The target was a cupin from Gammaproteobacteria.

Target sequence: MTSRHFSESAVVFKPDMACDVVPLTPELYQHLDERYDQFHRHALIALHNFTADWSTWEIHPHGDEMVFLVSGEIEFLLNTADGVETVLLNSSGSYVIVPKNTWHTARVKHAASCLFMTPGEGTLNADSPAG

Starting nanobody, numbered sequentially along the chain: QVQLVESGGGLVQAGGSLRLSCAASGRLSNLAFMGWFRQAPGKERDIVAAIFWDDGRTYYADSVKGRFTISRDNAKNTVYLQMNSLKPEDTAVYYCNAADMYGSGISFRGSWGQGTQVTVSS

In silico complex, binder last:
Amino acid sequence: MTSRHFSESAVVFKPDMACDVVPLTPELYQHLDERYDQFHRHALIALHNFTADWSTWEIHPHGDEMVFLVSGEIEFLLNTADGVETVLLNSSGSYVIVPKNTWHTARVKHAASCLFMTPGEGTLNADSPAG
Amino acid sequence: QVQLVESGGGLVQAGGSLRLSCAASGRLSNLAFMGWFRQAPGKERDIVAAIFWDDGRTYYADSVKGRFTISRDNAKNTVYLQMNSLKPEDTAVYYCNAADMYGSGISFRGSWGQGTQVTVSS
Repeated sequence: MTSRHFSESAVVFKPDMACDVVPLTPELYQHLDERYDQFHRHALIALHNFTADWSTWEIHPHGDEMVFLVSGEIEFLLNTADGVETVLLNSSGSYVIVPKNTWHTARVKHAASCLFMTPGEGTLNADSPAG
Repeated sequence: QVQLVESGGGLVQAGGSLRLSCAASGRLSNLAFMGWFRQAPGKERDIVAAIFWDDGRTYYADSVKGRFTISRDNAKNTVYLQMNSLKPEDTAVYYCNAADMYGSGISFRGSWGQGTQVTVSS
């Protein structure tokens, strides 16, 4: 067993709870869904760095997502039945649970580094929650 | 969405050089990488080279290592592919590709250029 770094790999949890370490290559980025059965009952664990607001909204229809702040500051906007709720993460170790089937996006003033644990099946992106 | 425009392709003799350019426009927040794929007649589209946007790390297919160099100009949102010591088997349509990071990374849906033909004659 060797240590690994999320700048070089991500982790996929498979339906039997086994993990794959997935090297981050451009070829893999293009085929991740195909390789993992359209993420049916799979989860992706990946670290992402942001220096600007997200350009789209994202939704995961089939499970809850956890986003864990490693460093920096990020503001999540969640489109709920009661309107858009805002969640600020500005302390390392803080996290938010994005409920399944909830359109969400983020604002980033300077920078943020976040670890995502995402149920990938059916994930969509759009310019707005209305589509 | 990112709009991509390739240039620099053409006909060249074996052993020669070409430099491809890909200019990106549109929404350019949080790019994961930009790079080049190529497709020869009757073949699948294969990775050639890529540069990861946040740390500048590069990736090269084995068939081009030592001959091709990818670089970027952040001020112009442009990537370049310097292709040296070209061989007839490098003949293909070369496509620029950009992958935007939107949250989770599940859907690394890339934007693609229209492609530029590179033909290497013996």

All structures and binding effects were computed, and none was tested by experiment.

The first mutant combined F33M in CDR1, D54G in CDR2 and G103N in CDR3, and was predicted to bind worse than the starting design. M33 kept contact with target P26 but lost Y29, and G54 gave up the hydrogen bond to target N49. N103 lay against target W54 and E58 and hydrogen-bonded to T56, while binder N30 lost contacts along target F50 to A52. The losses may have outweighed the gains, and the starting sequence remained the working design.

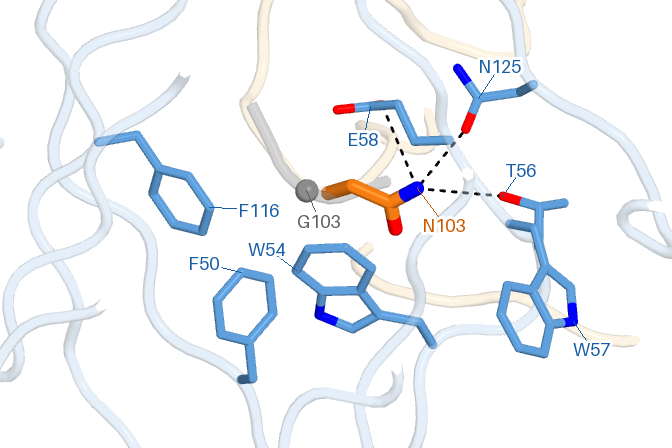
G103N near target W54, T56 and E58, with the old side chain gray, the new one orange and target residues blue. Each close-up shows one of several predicted models, with close polar atoms joined by dashes; the discussion ignores those that don't recur across predictions.

F52I in CDR2 with I106N in CDR3 was predicted to be deleterious. Binder residue 52 still met target P26. I106 had rested in a largely nonpolar patch of target F39, L44, T118, G120 and T123, whereas asparagine reached only F39 and G120. A polar amide probably suited this patch poorly, although the changes were not separated.

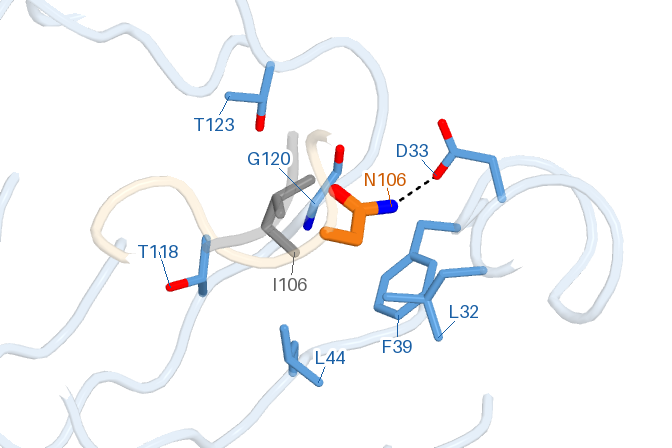
I106N among target F39, L44, T118, G120 and T123.

With F52M, S104Q and I106F, the modelled interaction became weaker. In CDR3, S104 had hydrogen-bonded to target H48 and E58 through its backbone and to E58 through its hydroxyl. The longer glutamine bonded to target T56 instead, a plausible source of the decline. M52 retained target P26, and F106 stayed in the nonpolar patch, trading target T123 for L32. Binder E44 also came near the similarly charged target E34.

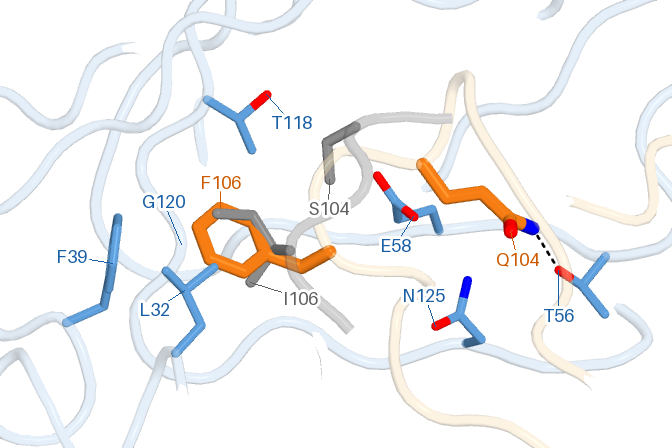
S104Q and I106F with target L32, F39, T56, E58 and T118.

The mutant carrying N30L, Y102E and G103N was expected to be a far weaker binder. In the working design, N30 of CDR1 hydrogen-bonded to the backbone of target T51, A52 and D53, which a leucine side chain cannot do, and Y102 of CDR3 leaned on target N125. The mutant could not be placed reliably on the target, so its contacts offered no explanation.

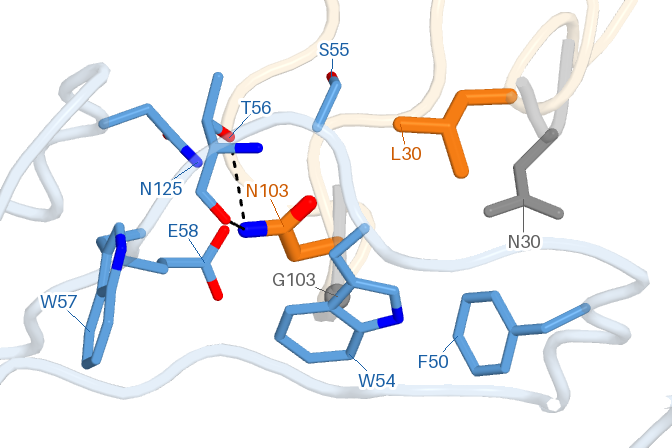
G103N and N30L with target F50, W54, T56 and E58.

F52W alone was predicted to be neutral and was not kept. The larger ring contacted target L24 in place of P26, and binder M101 lost target F50. One nonpolar contact apparently substituted for another.

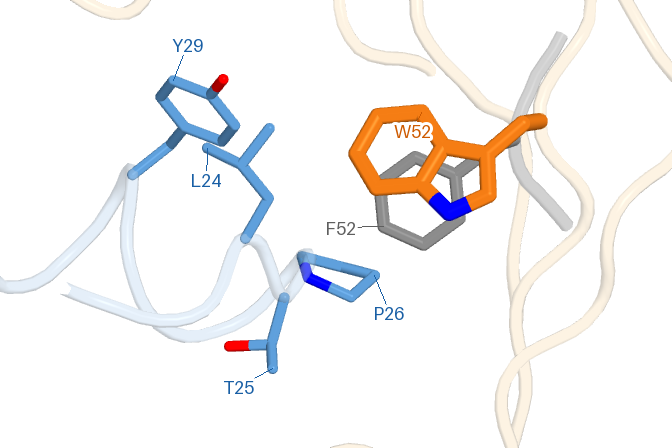
F52W beside target L24, T25, P26 and Y29.

Y102L improved predicted binding and entered the working design. Leucine preserved the contact with target N125, and its backbone formed a new hydrogen bond to target T56. Binder S104 gained target F116, although binder N30 lost its bond to target D53. The smaller side chain may have let the CDR3 main chain settle closer to the target.

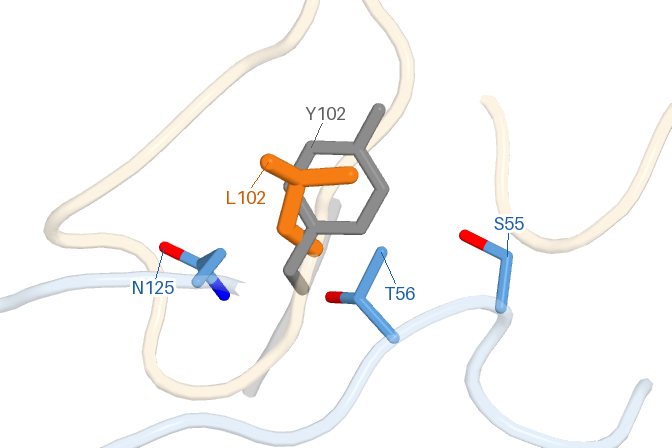
Y102L near target S55, T56 and N125.

S104N left predicted binding unchanged and was not adopted. Asparagine maintained the hydrogen bonds to target H48 and E58, added others to E65 and T118, and touched W54. Meanwhile, binder I106 lost target F39, G120 and T123. The richer polar network seemed to be offset by poorer packing nearby.

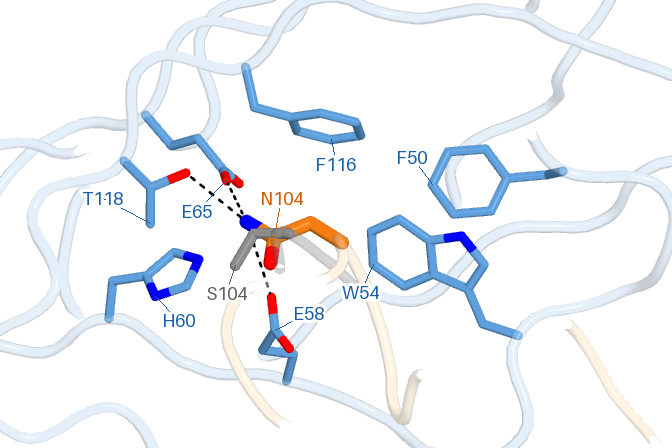
S104N among target W54, E58, E65, F116 and T118.

The CDR1 pair S29G and F33Y was predicted to be beneficial, and both changes were carried forward. Binder residue 29 only grazed the target before and after. F33 had by then contacted only target P26, whereas Y33 also reached Y29, and binder D100 gained a hydrogen bond to target S55. Renewed contact between aromatic rings may have helped, but so may the backbone freedom of glycine.

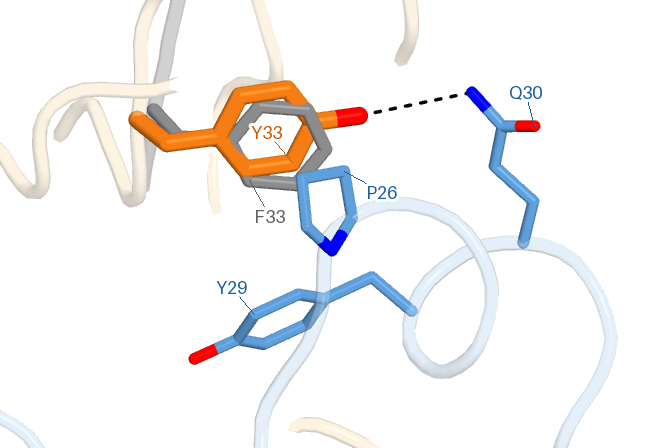
F33Y beside target P26, Y29 and Q30.

For F108W in CDR3, the modelled interaction was about as strong as before, and phenylalanine was retained. Tryptophan still lay against target Y29, and it also hydrogen-bonded to that residue's backbone and reached Q30. The contacts did not explain why these additions brought no advantage.

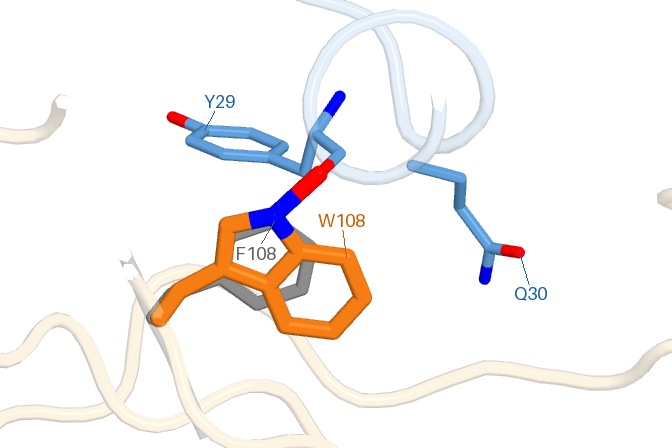
F108W next to target Y29 and Q30.

G103H was predicted to bind worse than the working design. Glycine had sat loosely beside target H48, F50, W54, E58 and F116. Histidine pressed against target W54 and E58 and hydrogen-bonded to T56 and N125. However, binder D100 lost its bond to target S55, and binder M101 exchanged target F50 for Y29. Making room for a side chain here probably disturbed the neighboring part of CDR3.

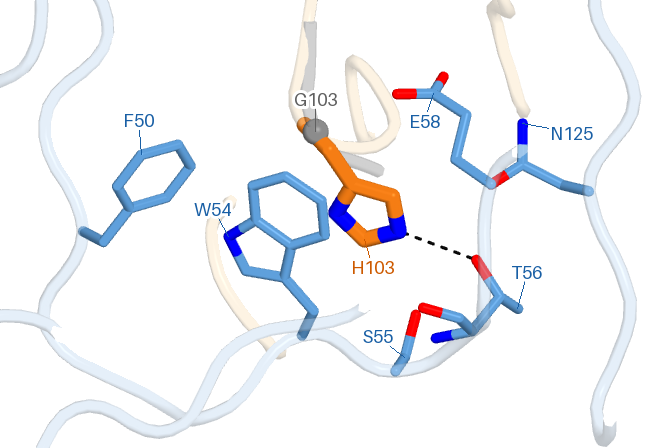
G103H among target W54, S55, T56, E58 and N125.

D55K in CDR2 together with S107T in CDR3 was predicted to be neutral, and neither was kept. Binder D55 had only brushed target S7, and lysine found no lasting partner, which may explain why the charge reversal was tolerated. Threonine, which also bears a hydroxyl, preserved the hydrogen bond to target N125. Binder F52 picked up target L24.

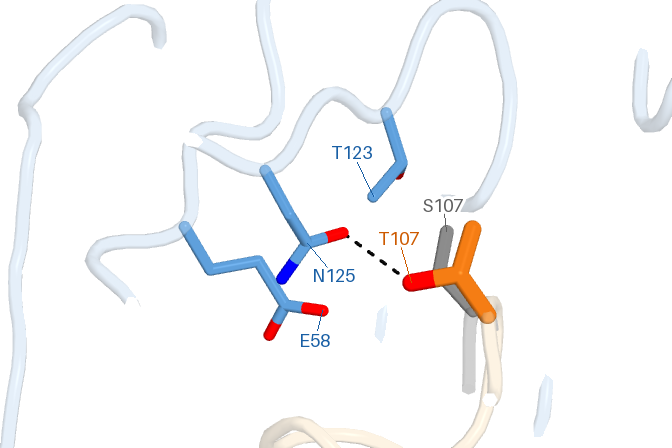
S107T near target E58, T123 and N125.

Predicted binding was reduced when A50G in CDR2 was paired with F108Y. Removing the alanine methyl group eliminated its contact with target P26. Y108 lay against target Y29 and Q30 and hydrogen-bonded to their backbones. Since similar additions by tryptophan had been neutral, the lost methyl was the likelier cause, though it was not tested alone.

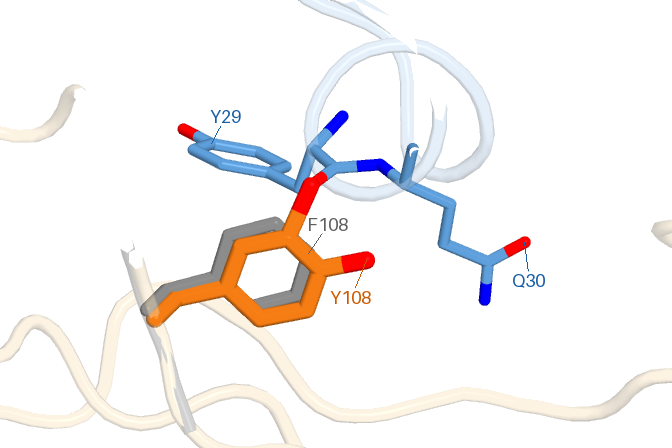
F108Y next to target Y29 and Q30.

The A50I mutant was expected to be a weaker binder. Isoleucine still touched target P26, but binder Y33, I47 and Y59 lost their contacts with target P26, E27 and T25, respectively. The branched side chain may have held this part of the target away from the surrounding binder surface.

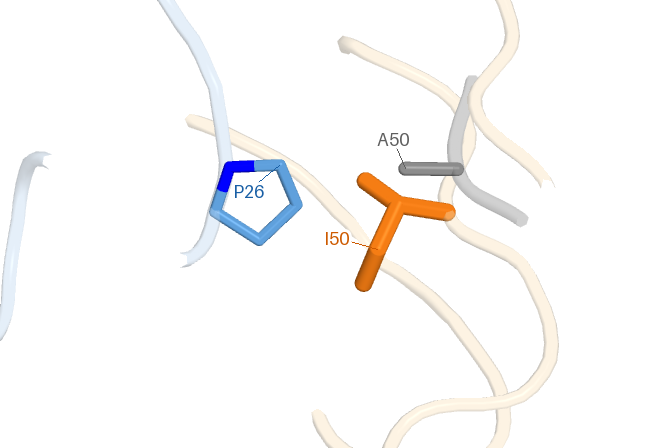
A50I beside target P26.

F52Y left predicted binding about the same and was set aside. In the working design, F52 only skimmed target L24, T25, P26 and Y29. Tyrosine made closer contact with L24 and hydrogen-bonded to its backbone. That bond may merely have repaid the cost of removing water from the hydroxyl.

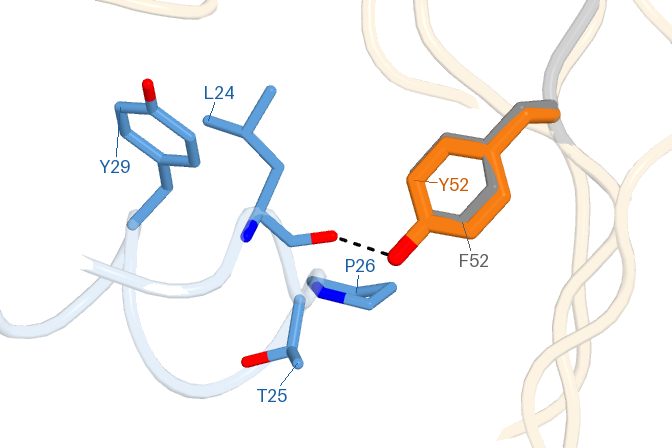
F52Y with target L24, T25, P26 and Y29.

I106S was predicted to be deleterious. The small polar side chain lost target F39 and made only glancing contact with the rest of the patch, while binder M101 lost target F50. As an isolated change, it supported the inference that this site favored nonpolar bulk.

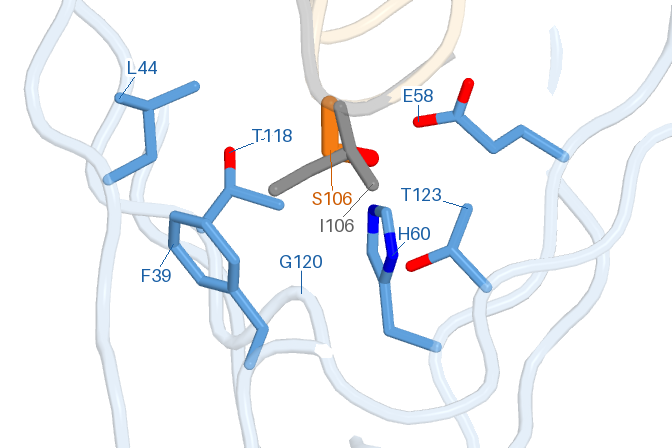
I106S among target F39, L44, T118, G120 and T123.

The CDR3 mutant combining M101L, F108L and G110D was predicted to bind better and became the working design. L101 contacted target H48 and F50 as methionine had, L108 kept target Y29, and binder residue 110 had no stable partner as either glycine or aspartate. Binder S104 lost target F116, and binder S107 lost its bond to target N125. The contacts did not account for the improvement, and no single change could be credited.

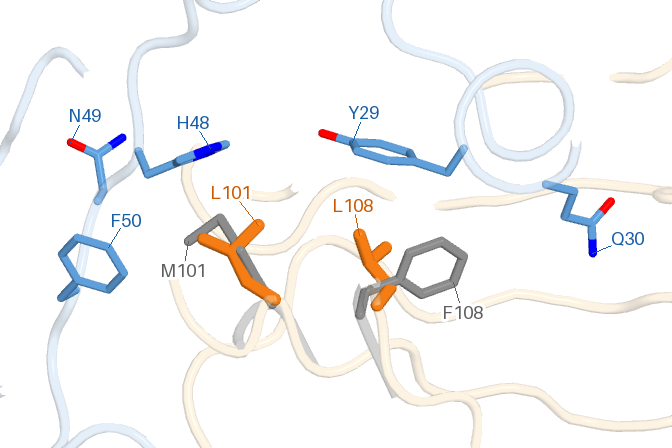
M101L and F108L with target Y29, Q30, H48 and F50.

The best design overall carried S29G, F33Y, M101L, Y102L, F108L and G110D. It had a confidently modelled interface and was predicted to bind far better than the starting nanobody.

Final sequence: QVQLVESGGGLVQAGGSLRLSCAASGRLGNLAYMGWFRQAPGKERDIVAAIFWDDGRTYYADSVKGRFTISRDNAKNTVYLQMNSLKPEDTAVYYCNAADLLGSGISLRDSWGQGTQVTVSS

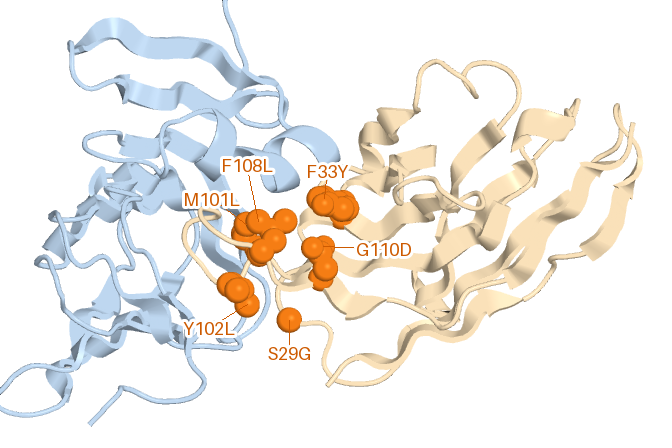
The final complex, with the target pale blue, the binder pale orange and side chains that differ from the start as orange spheres.

Overall, the predictions favored a CDR3 that combined backbone hydrogen bonds with moderately sized nonpolar side chains. Binder S104 bonded to target H48 and E58, and binder I106 occupied the patch around target F39, L44 and T118. Leucines at binder positions 101, 102 and 108 met target H48 and F50, N125, and Y29, respectively, although only Y102L was isolated as a predicted gain. Around target P26, the favored arrangement was alanine at binder position 50 surrounded by I47 and the aromatic Y33, F52 and Y59, with tyrosine or tryptophan also tolerated at 52. Binder N30, D54, R57 and D100 supplied further hydrogen bonds, whose individual value was not established.

The predictions argued against replacing glycine at binder position 103, placing a small or polar residue at 106, or adding branched bulk at 50. Less certainly, because they arose only alongside other changes, they disfavored glycine at 50, glutamine at 104 and leucine at 30. New hydrogen bonds were not enough on their own, particularly when neighboring residues lost their contacts in the process.